Client: The target is an enoyl-CoA hydratase-related protein from Bradyrhizobium: MNFETVAVERRGNISWIFHNRPQVRNAESWQLLDEMDSALTDAVRDDAIRAIVFAGKGDHFSAGHDLKEAQATRAAFTVEQRYAYEERRYFDYALRIWDCPKPTIASVQGACVAGGFMVANMCDMVVASNDAFFADPVFRVSPRRRSKSWSTPGSWGCAWRVSSC

The starting minibinder is: MREEVEEILEELKERLKRLEKEFEKADDDDKDDFRREIERIIDLIEALEQIVEDPEDEDPVVLEFRPRRFGGRRRR

The predicted pose of the binder on its target:
Amino acid sequence: MNFETVAVERRGNISWIFHNRPQVRNAESWQLLDEMDSALTDAVRDDAIRAIVFAGKGDHFSAGHDLKEAQATRAAFTVEQRYAYEERRYFDYALRIWDCPKPTIASVQGACVAGGFMVANMCDMVVASNDAFFADPVFRVSPRRRSKSWSTPGSWGCAWRVSSC
Amino acid sequence: MREEVEEILEELKERLKRLEKEFEKADDDDKDDFRREIERIIDLIEALEQIVEDPEDEDPVVLEFRPRRFGGRRRR
């Protein structure tokens, strides 16, 4: 019933799904991904919920992979177990956010790294605090193109689909 | 930076007004698409207002907005 690494708060018709491992800067773990996926499933299936906000408890959205926990976990897995875990969790989780039928917003403070960056990047909208910083496994610095687009209100609101209507 | 989110909220509210006028003028075949987009904009506005009203929030800014296809699906 209750999650251990995720917190869910219903605020009106909005489901707030929080990464809730603040003691380790919301680093990803198998359990966190599992619970985030379950919370998303619940929100999508709940007809009272009209939109979803992803957030993080404490000082960070998600600092990405916990290297110490990842080493211990990988040492315990066979190659097949790691491969199956990565295929299932990575693709299912990313696709579910991207294809989510309800609007999604990431509310980002502090670190938004690796898996956290992936979650934010899959949402319809990313809202970040002054202290937010972003990195992914391939590109360590956020594309300046995105920063430029979002700092110009007319360009991001009109440059996509709405201006063609 | 809080001003940027409030500016985006105002822009979304203006777009909502335009969509509502277009909905009133739309052919029956198009009305469902306008209704869905109107509902999406309303839901986004409500979620953004909750984010802005969070007392622990410290100068939010919108970094990215990816409008979906009219009708709710994203491109790949």

Consultant: Every structure and outcome here is a computer prediction, with no laboratory measurement behind it.

Client: Are Glu4→Val and Arg66→Met in the binder likely to reinforce the interaction?

Consultant: No, they likely undermine it severely. Glu4, in the first helix, has no lasting contact, while Arg66, in the loop after the binder's strand, touches the target's Trp98 and hydrogen-bonds to Asn121 and Asp124. The mutant cannot be placed reliably. Losing arginine's polar head may matter, but the mutations come together.

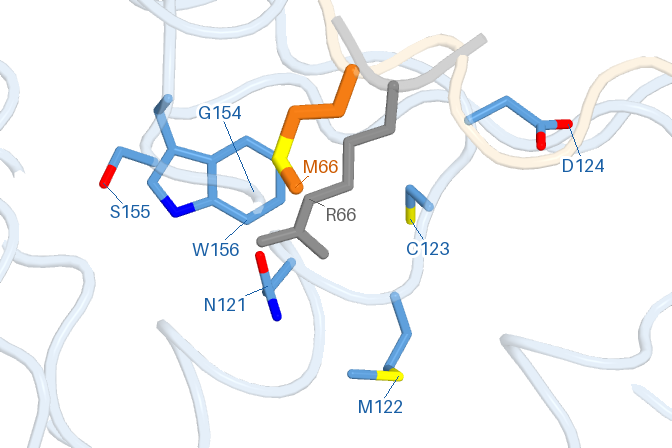
Arg66→Met near the target's Asn121 and Asp124, with the old side chain gray, the new one orange and target residues blue. Here and below, any dashes link polar atoms that lie close in one sampled model; the discussion ignores those that don't recur across predictions.

Client: Which direction does binding move with Pro55→Trp?

Consultant: Upward, in the prediction. Pro55, in the loop after the second helix, makes no regular contact. Tryptophan hydrogen-bonds to the target's Ser107 and lies against Ala128 and Ser129 as the binder repositions. A large ring with a polar group seems to suit these small residues. This becomes the best design so far.

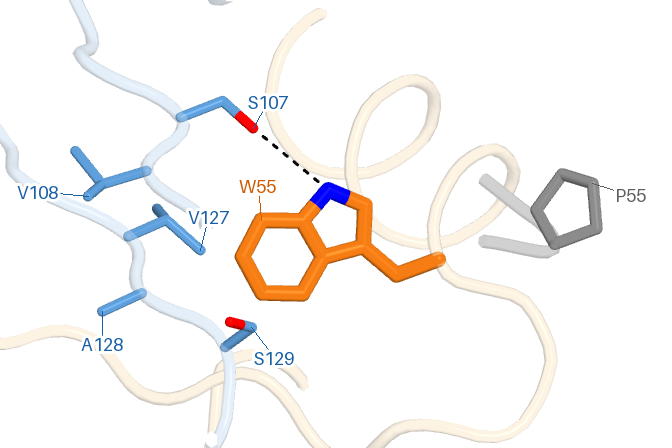
Pro55→Trp near the target's Ser107, Ala128 and Ser129, with the old binder overlaid on the new pose.

Client: Does the Phe65→Leu mutant hold onto the target as well?

Consultant: No, it is predicted to hold less well. Phe65, just past the strand, touches the target's Met125 and Trp160, pairing backbones with the latter. Leucine keeps Met125 but trades Trp160 for Trp150, and the binder's Glu64 and Arg66 lose contacts. In this setting, the ring may steady the loop.

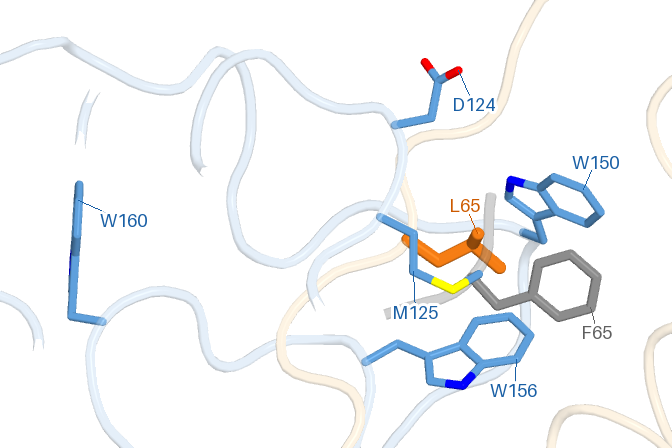
Phe65→Leu near the target's Met125, Trp150 and Trp160.

Client: Is Arg40→Asn with Phe65→Leu a stronger binder or a weaker one?

Consultant: A much weaker one, as modelled. In the second helix, Arg40 grazes the target's Pro103, and asparagine sits more firmly against it. Leu65, however, loses Trp160 and only brushes Asp124 and Met125. The drop exceeds that with Leu65 alone, which casts suspicion on Asn40.

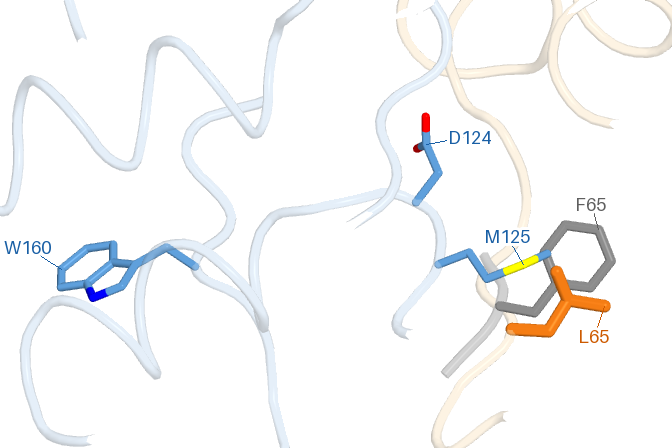
Phe65→Leu near the target's Asp124, Met125 and Trp160.

Client: Could you check whether Leu63→Tyr gives the target a stronger partner?

Consultant: The prediction is a weaker one. Leu63, in the strand, pairs backbones with the target's Val126 and touches Ala128 and Phe134. Tyrosine keeps these and reaches Pro143, Arg144 and Arg145, but the binder shifts and its Glu64 unpairs from Val126. The added reach apparently fails to repay that loss.

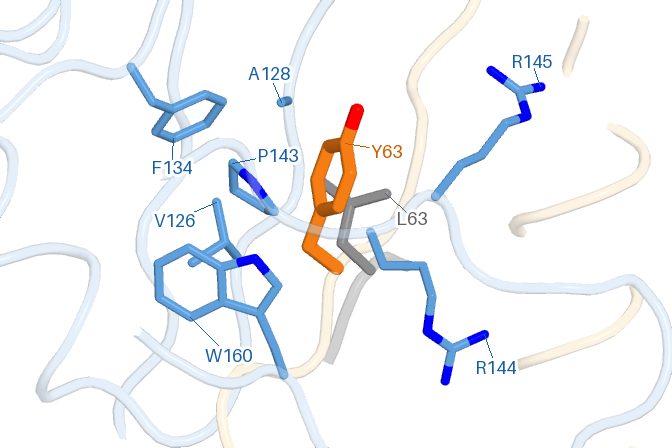
Leu63→Tyr near the target's Val126, Phe134 and Pro143 to Arg145.

Client: Are Leu63→Trp and Phe65→Trp likely to reinforce the interaction?

Consultant: No, they likely undermine it. Trp63 loses the backbone bond and merely skims the target's Val126 and Arg146, while Trp65 keeps Met125 but loses Trp160. Together, these bulky rings may keep the strand from lying flush.

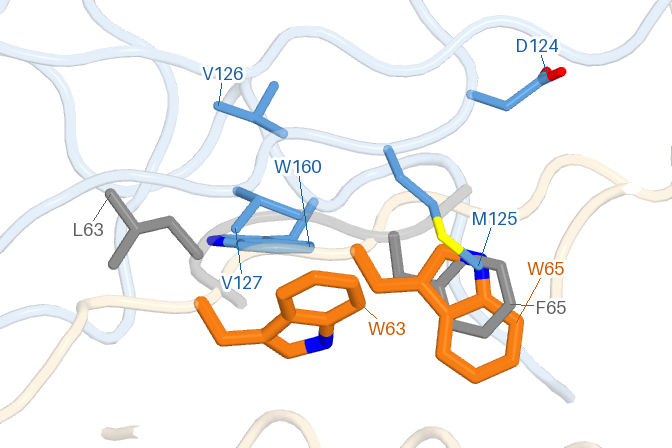
Leu63→Trp and Phe65→Trp near the target's Met125, Val126 and Trp160, with the old binder overlaid on the new pose.

Client: Which way does binding move with Arg40→Asn alone?

Consultant: Sharply downward, by the prediction. Asparagine again sits closer against the target's Pro103, while the binder moves and its Glu64 leaves Val126. These contacts hardly explain so large a drop. Positive charge may matter, since Arg40 forms a salt bridge with the target's Asp124 in the starting design.

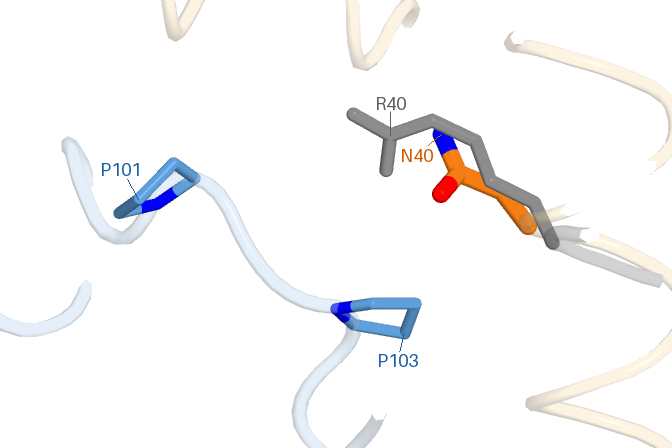
Arg40→Asn near the target's Pro101 and Pro103.

Client: Does the mutant with Val61→Thr and Phe65→Leu hold on as well?

Consultant: No, its computed hold is weaker. Val61, in the strand, pairs backbones with the target's Ala128; threonine makes no lasting contact. Leu65 exchanges Met125 and Trp160 for Val162. Leu65 already fares worse alone, so threonine's share is unclear.

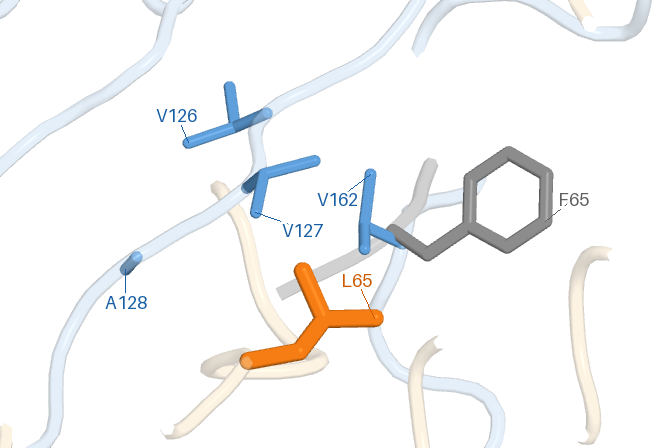
Phe65→Leu with the target's Val126 to Ala128 and Val162, and the old binder overlaid on the new pose.

Client: Is Arg66→Glu a stronger binder or a weaker one?

Consultant: A far weaker one, according to the prediction. Arg66 lies against the target's Trp98 and Asp124 and bonds to the backbone of Asn121, Cys123 and Asp124. Glutamate gives these up for a backbone bond to Trp156. Negative charge probably sits poorly beside Asp124 and the backbone oxygens, which favor a hydrogen-bond donor.

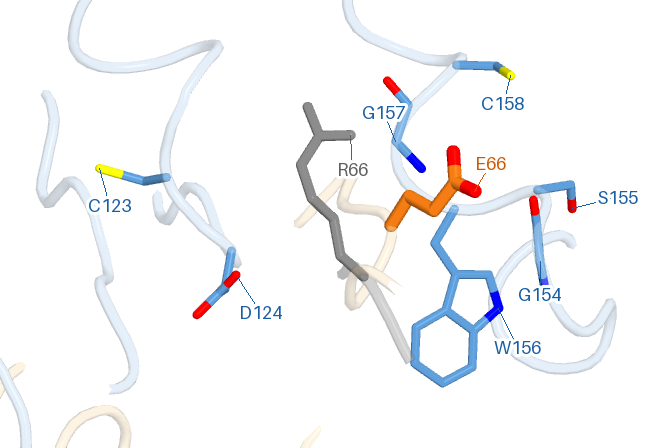
Arg66→Glu with the target's Cys123, Asp124 and Trp156.

Client: Do Leu63→Phe and Glu64→Leu give the target a stronger partner?

Consultant: No, a weaker one is expected. Phe63 stays paired with the target's Val126 but swaps Ala128 and Phe134 for Lys148, Trp150 and Trp156. Next along the strand, Leu64 touches Met125 and loses glutamate's backbone bond to Val126. The binder's Arg66 also unpairs from Asp124, so frayed pairing may outweigh the new hydrophobic contacts.

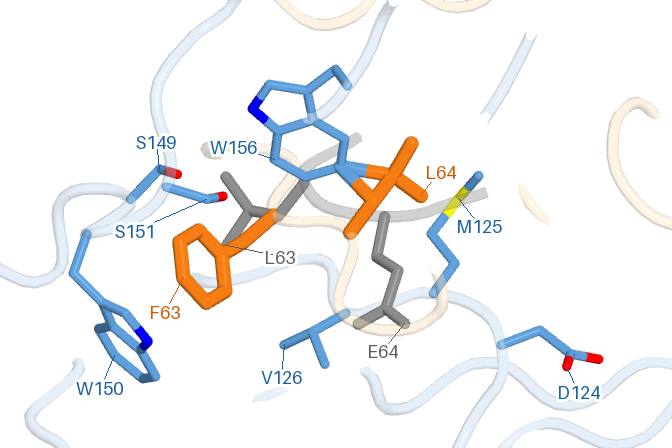
Leu63→Phe and Glu64→Leu near the target's Met125, Val126, Trp150 and Trp156.

Client: Is Val62→Thr likely to reinforce the interaction?

Consultant: No, it likely undermines it badly. Val62, in the strand, rests against the target's Met125. Threonine loses that contact, and the binder's Glu64 and Arg66 lose contacts too. The side chains are similar in shape, so the hydroxyl probably disfavors this greasy spot.

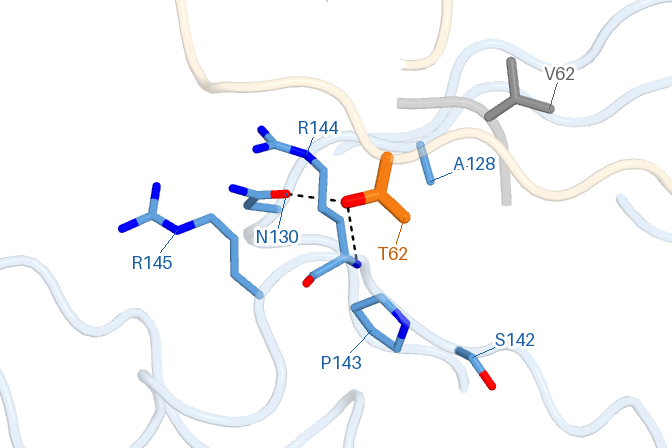
Val62→Thr with the target's Ala128, Asn130 and Ser142 to Arg145, and the old binder overlaid on the new pose.

Client: Which direction does binding move with Trp55→Tyr?

Consultant: Upward, as modelled. Tyrosine keeps the hydrogen bond to the target's Ser107 and the contact with Ser129, gives up Ala128, and bonds to the backbone of Val108. Its hydroxyl, able to both donate and accept, plausibly suits this polar site. This is now the best design so far.

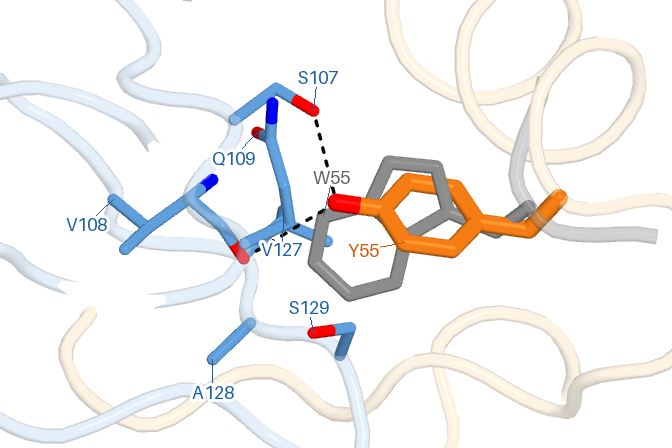
Trp55→Tyr near the target's Ser107, Val108 and Ser129.

Client: With Tyr55 in place, does the Leu63→Tyr mutant hold on as well?

Consultant: No, it is predicted to hold less well. Tyr63 stays paired with the target's Val126 and trades Phe134 for Pro143, Arg144 and Arg145. Again the binder's Glu64 loses its backbone bond, and Val62 leaves Met125, suggesting that the ring disturbs its neighbors in this arrangement.

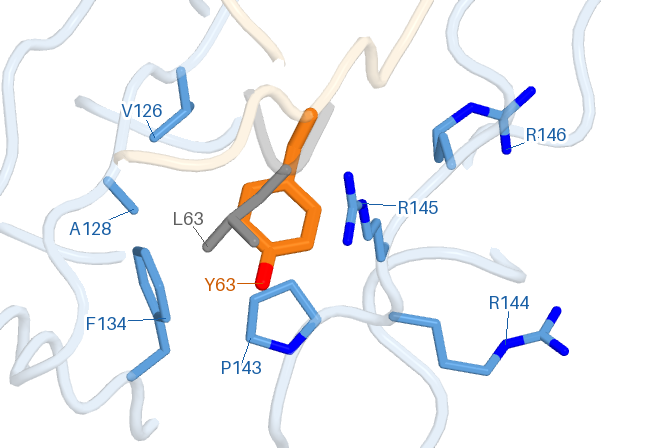
Leu63→Tyr near the target's Val126, Ala128 and Pro143 to Arg146.

Client: Is Leu63→Tyr with Phe65→Leu a stronger binder or a weaker one?

Consultant: A stronger one, in the prediction. Tyr63 remains paired with the target's Val126 and turns from Ala128 and Phe134 to Trp160. Where Phe65 touches just Met125, leucine meets Asn121 and Val126 and pairs backbones with Asp124. The binder resettles, its Leu12 taking up Met125 as Val62 leaves, and its Arg40 forming a salt bridge with Asp124.

Each mutation fares worse alone, though Leu65 is only seen singly alongside Trp55. Perhaps the smaller leucine makes room for tyrosine. The double mutant becomes the best design so far.

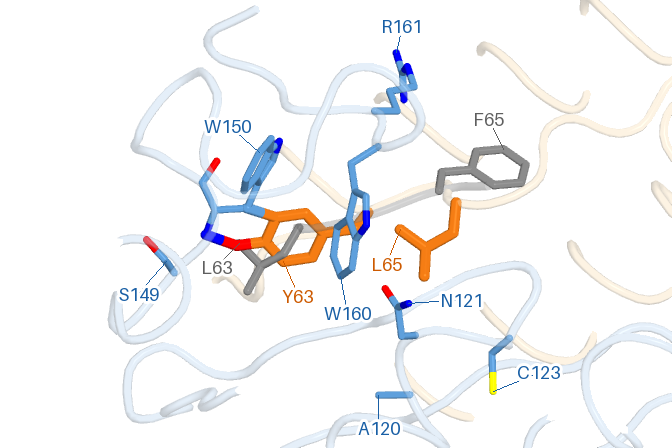
Leu63→Tyr and Phe65→Leu near the target's Asn121 and Trp160, with the old binder overlaid on the new pose.

Client: Do Tyr55→Trp and Val61→Thr give the target a stronger partner?

Consultant: No, a roughly equivalent one is predicted. Trp55 loses the hydrogen bonds to the target's Ser107 and Val108 but covers Val127, Ala128 and Ser129. Thr61 keeps valine's backbone bond to Ala128. Ring contact may offset the lost bonds, but the two effects cannot be separated. Tyr55 and Val61 stay.

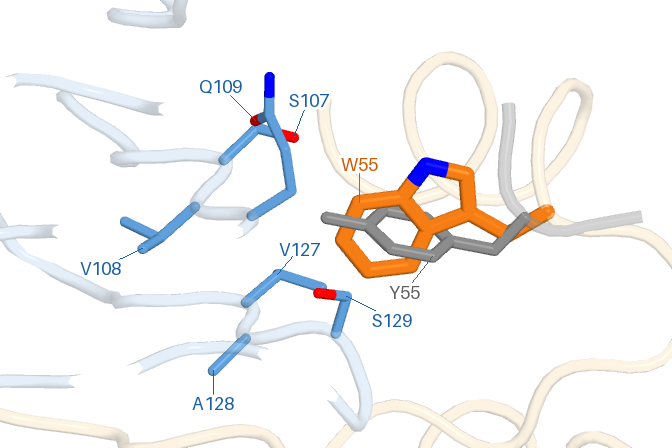
Tyr55→Trp near the target's Ser107, Val108 and Val127 to Ser129.

Client: Are Ile51→Asn and Val61→Ile likely to reinforce the interaction?

Consultant: No, they likely undermine it severely. Ile51, in the second helix, nestles among the target's Trp16, Val53, Ile105, Ser107 and Val127. Asparagine hydrogen-bonds to Ser107 but loses Val53 and Ile105, while Ile61 preserves the pairing with Ala128. A polar amide in a mostly hydrophobic pocket is the likelier cause, though it is not isolated.

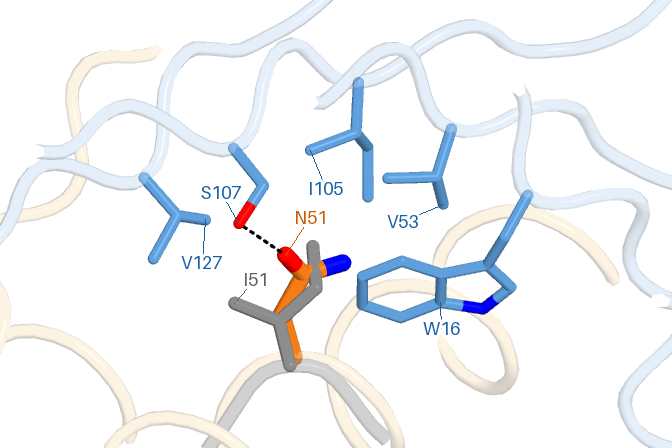
Ile51→Asn among the target's Trp16, Val53, Ile105, Ser107 and Val127.

Client: Which design is best overall?

Consultant: The one carrying Pro55→Tyr, Leu63→Tyr and Phe65→Leu. Its modelled interface is confident, and it is predicted to bind far better than the start: MREEVEEILEELKERLKRLEKEFEKADDDDKDDFRREIERIIDLIEALEQIVEDYEDEDPVVYELRPRRFGGRRRR

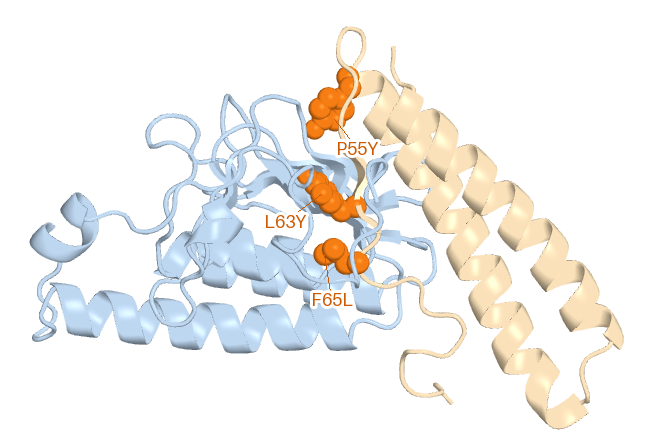
The final complex, with the target pale blue, the binder pale orange and side chains differing from the start as orange spheres.

Client: What does this target want from a binder?

Consultant: The predictions favor a helix with hydrophobic side chains, the binder's Leu44, Leu48 and Ile51, over the target's patch around Ile105, Met125 and Val127. They also favor backbone pairing from binder positions 61 to 66 along the target's Asp124 to Ala128, with Val62 kept nonpolar and Tyr63 accompanied by Leu65.

Binder position 55 does best with an aromatic ring that can hydrogen-bond near the target's Ser107. Arginines at 40, 66 and 68 surround the target's Asp124, while the binder's Glu39 and Asp43 meet its Arg50.

The predictions argue against asparagine at 40, threonine at 62, negative charge at 66 and probably a polar residue at 51. They also disfavor enlarging position 63 while 65 remains aromatic, where new side-chain contacts tend to come at the cost of backbone pairing.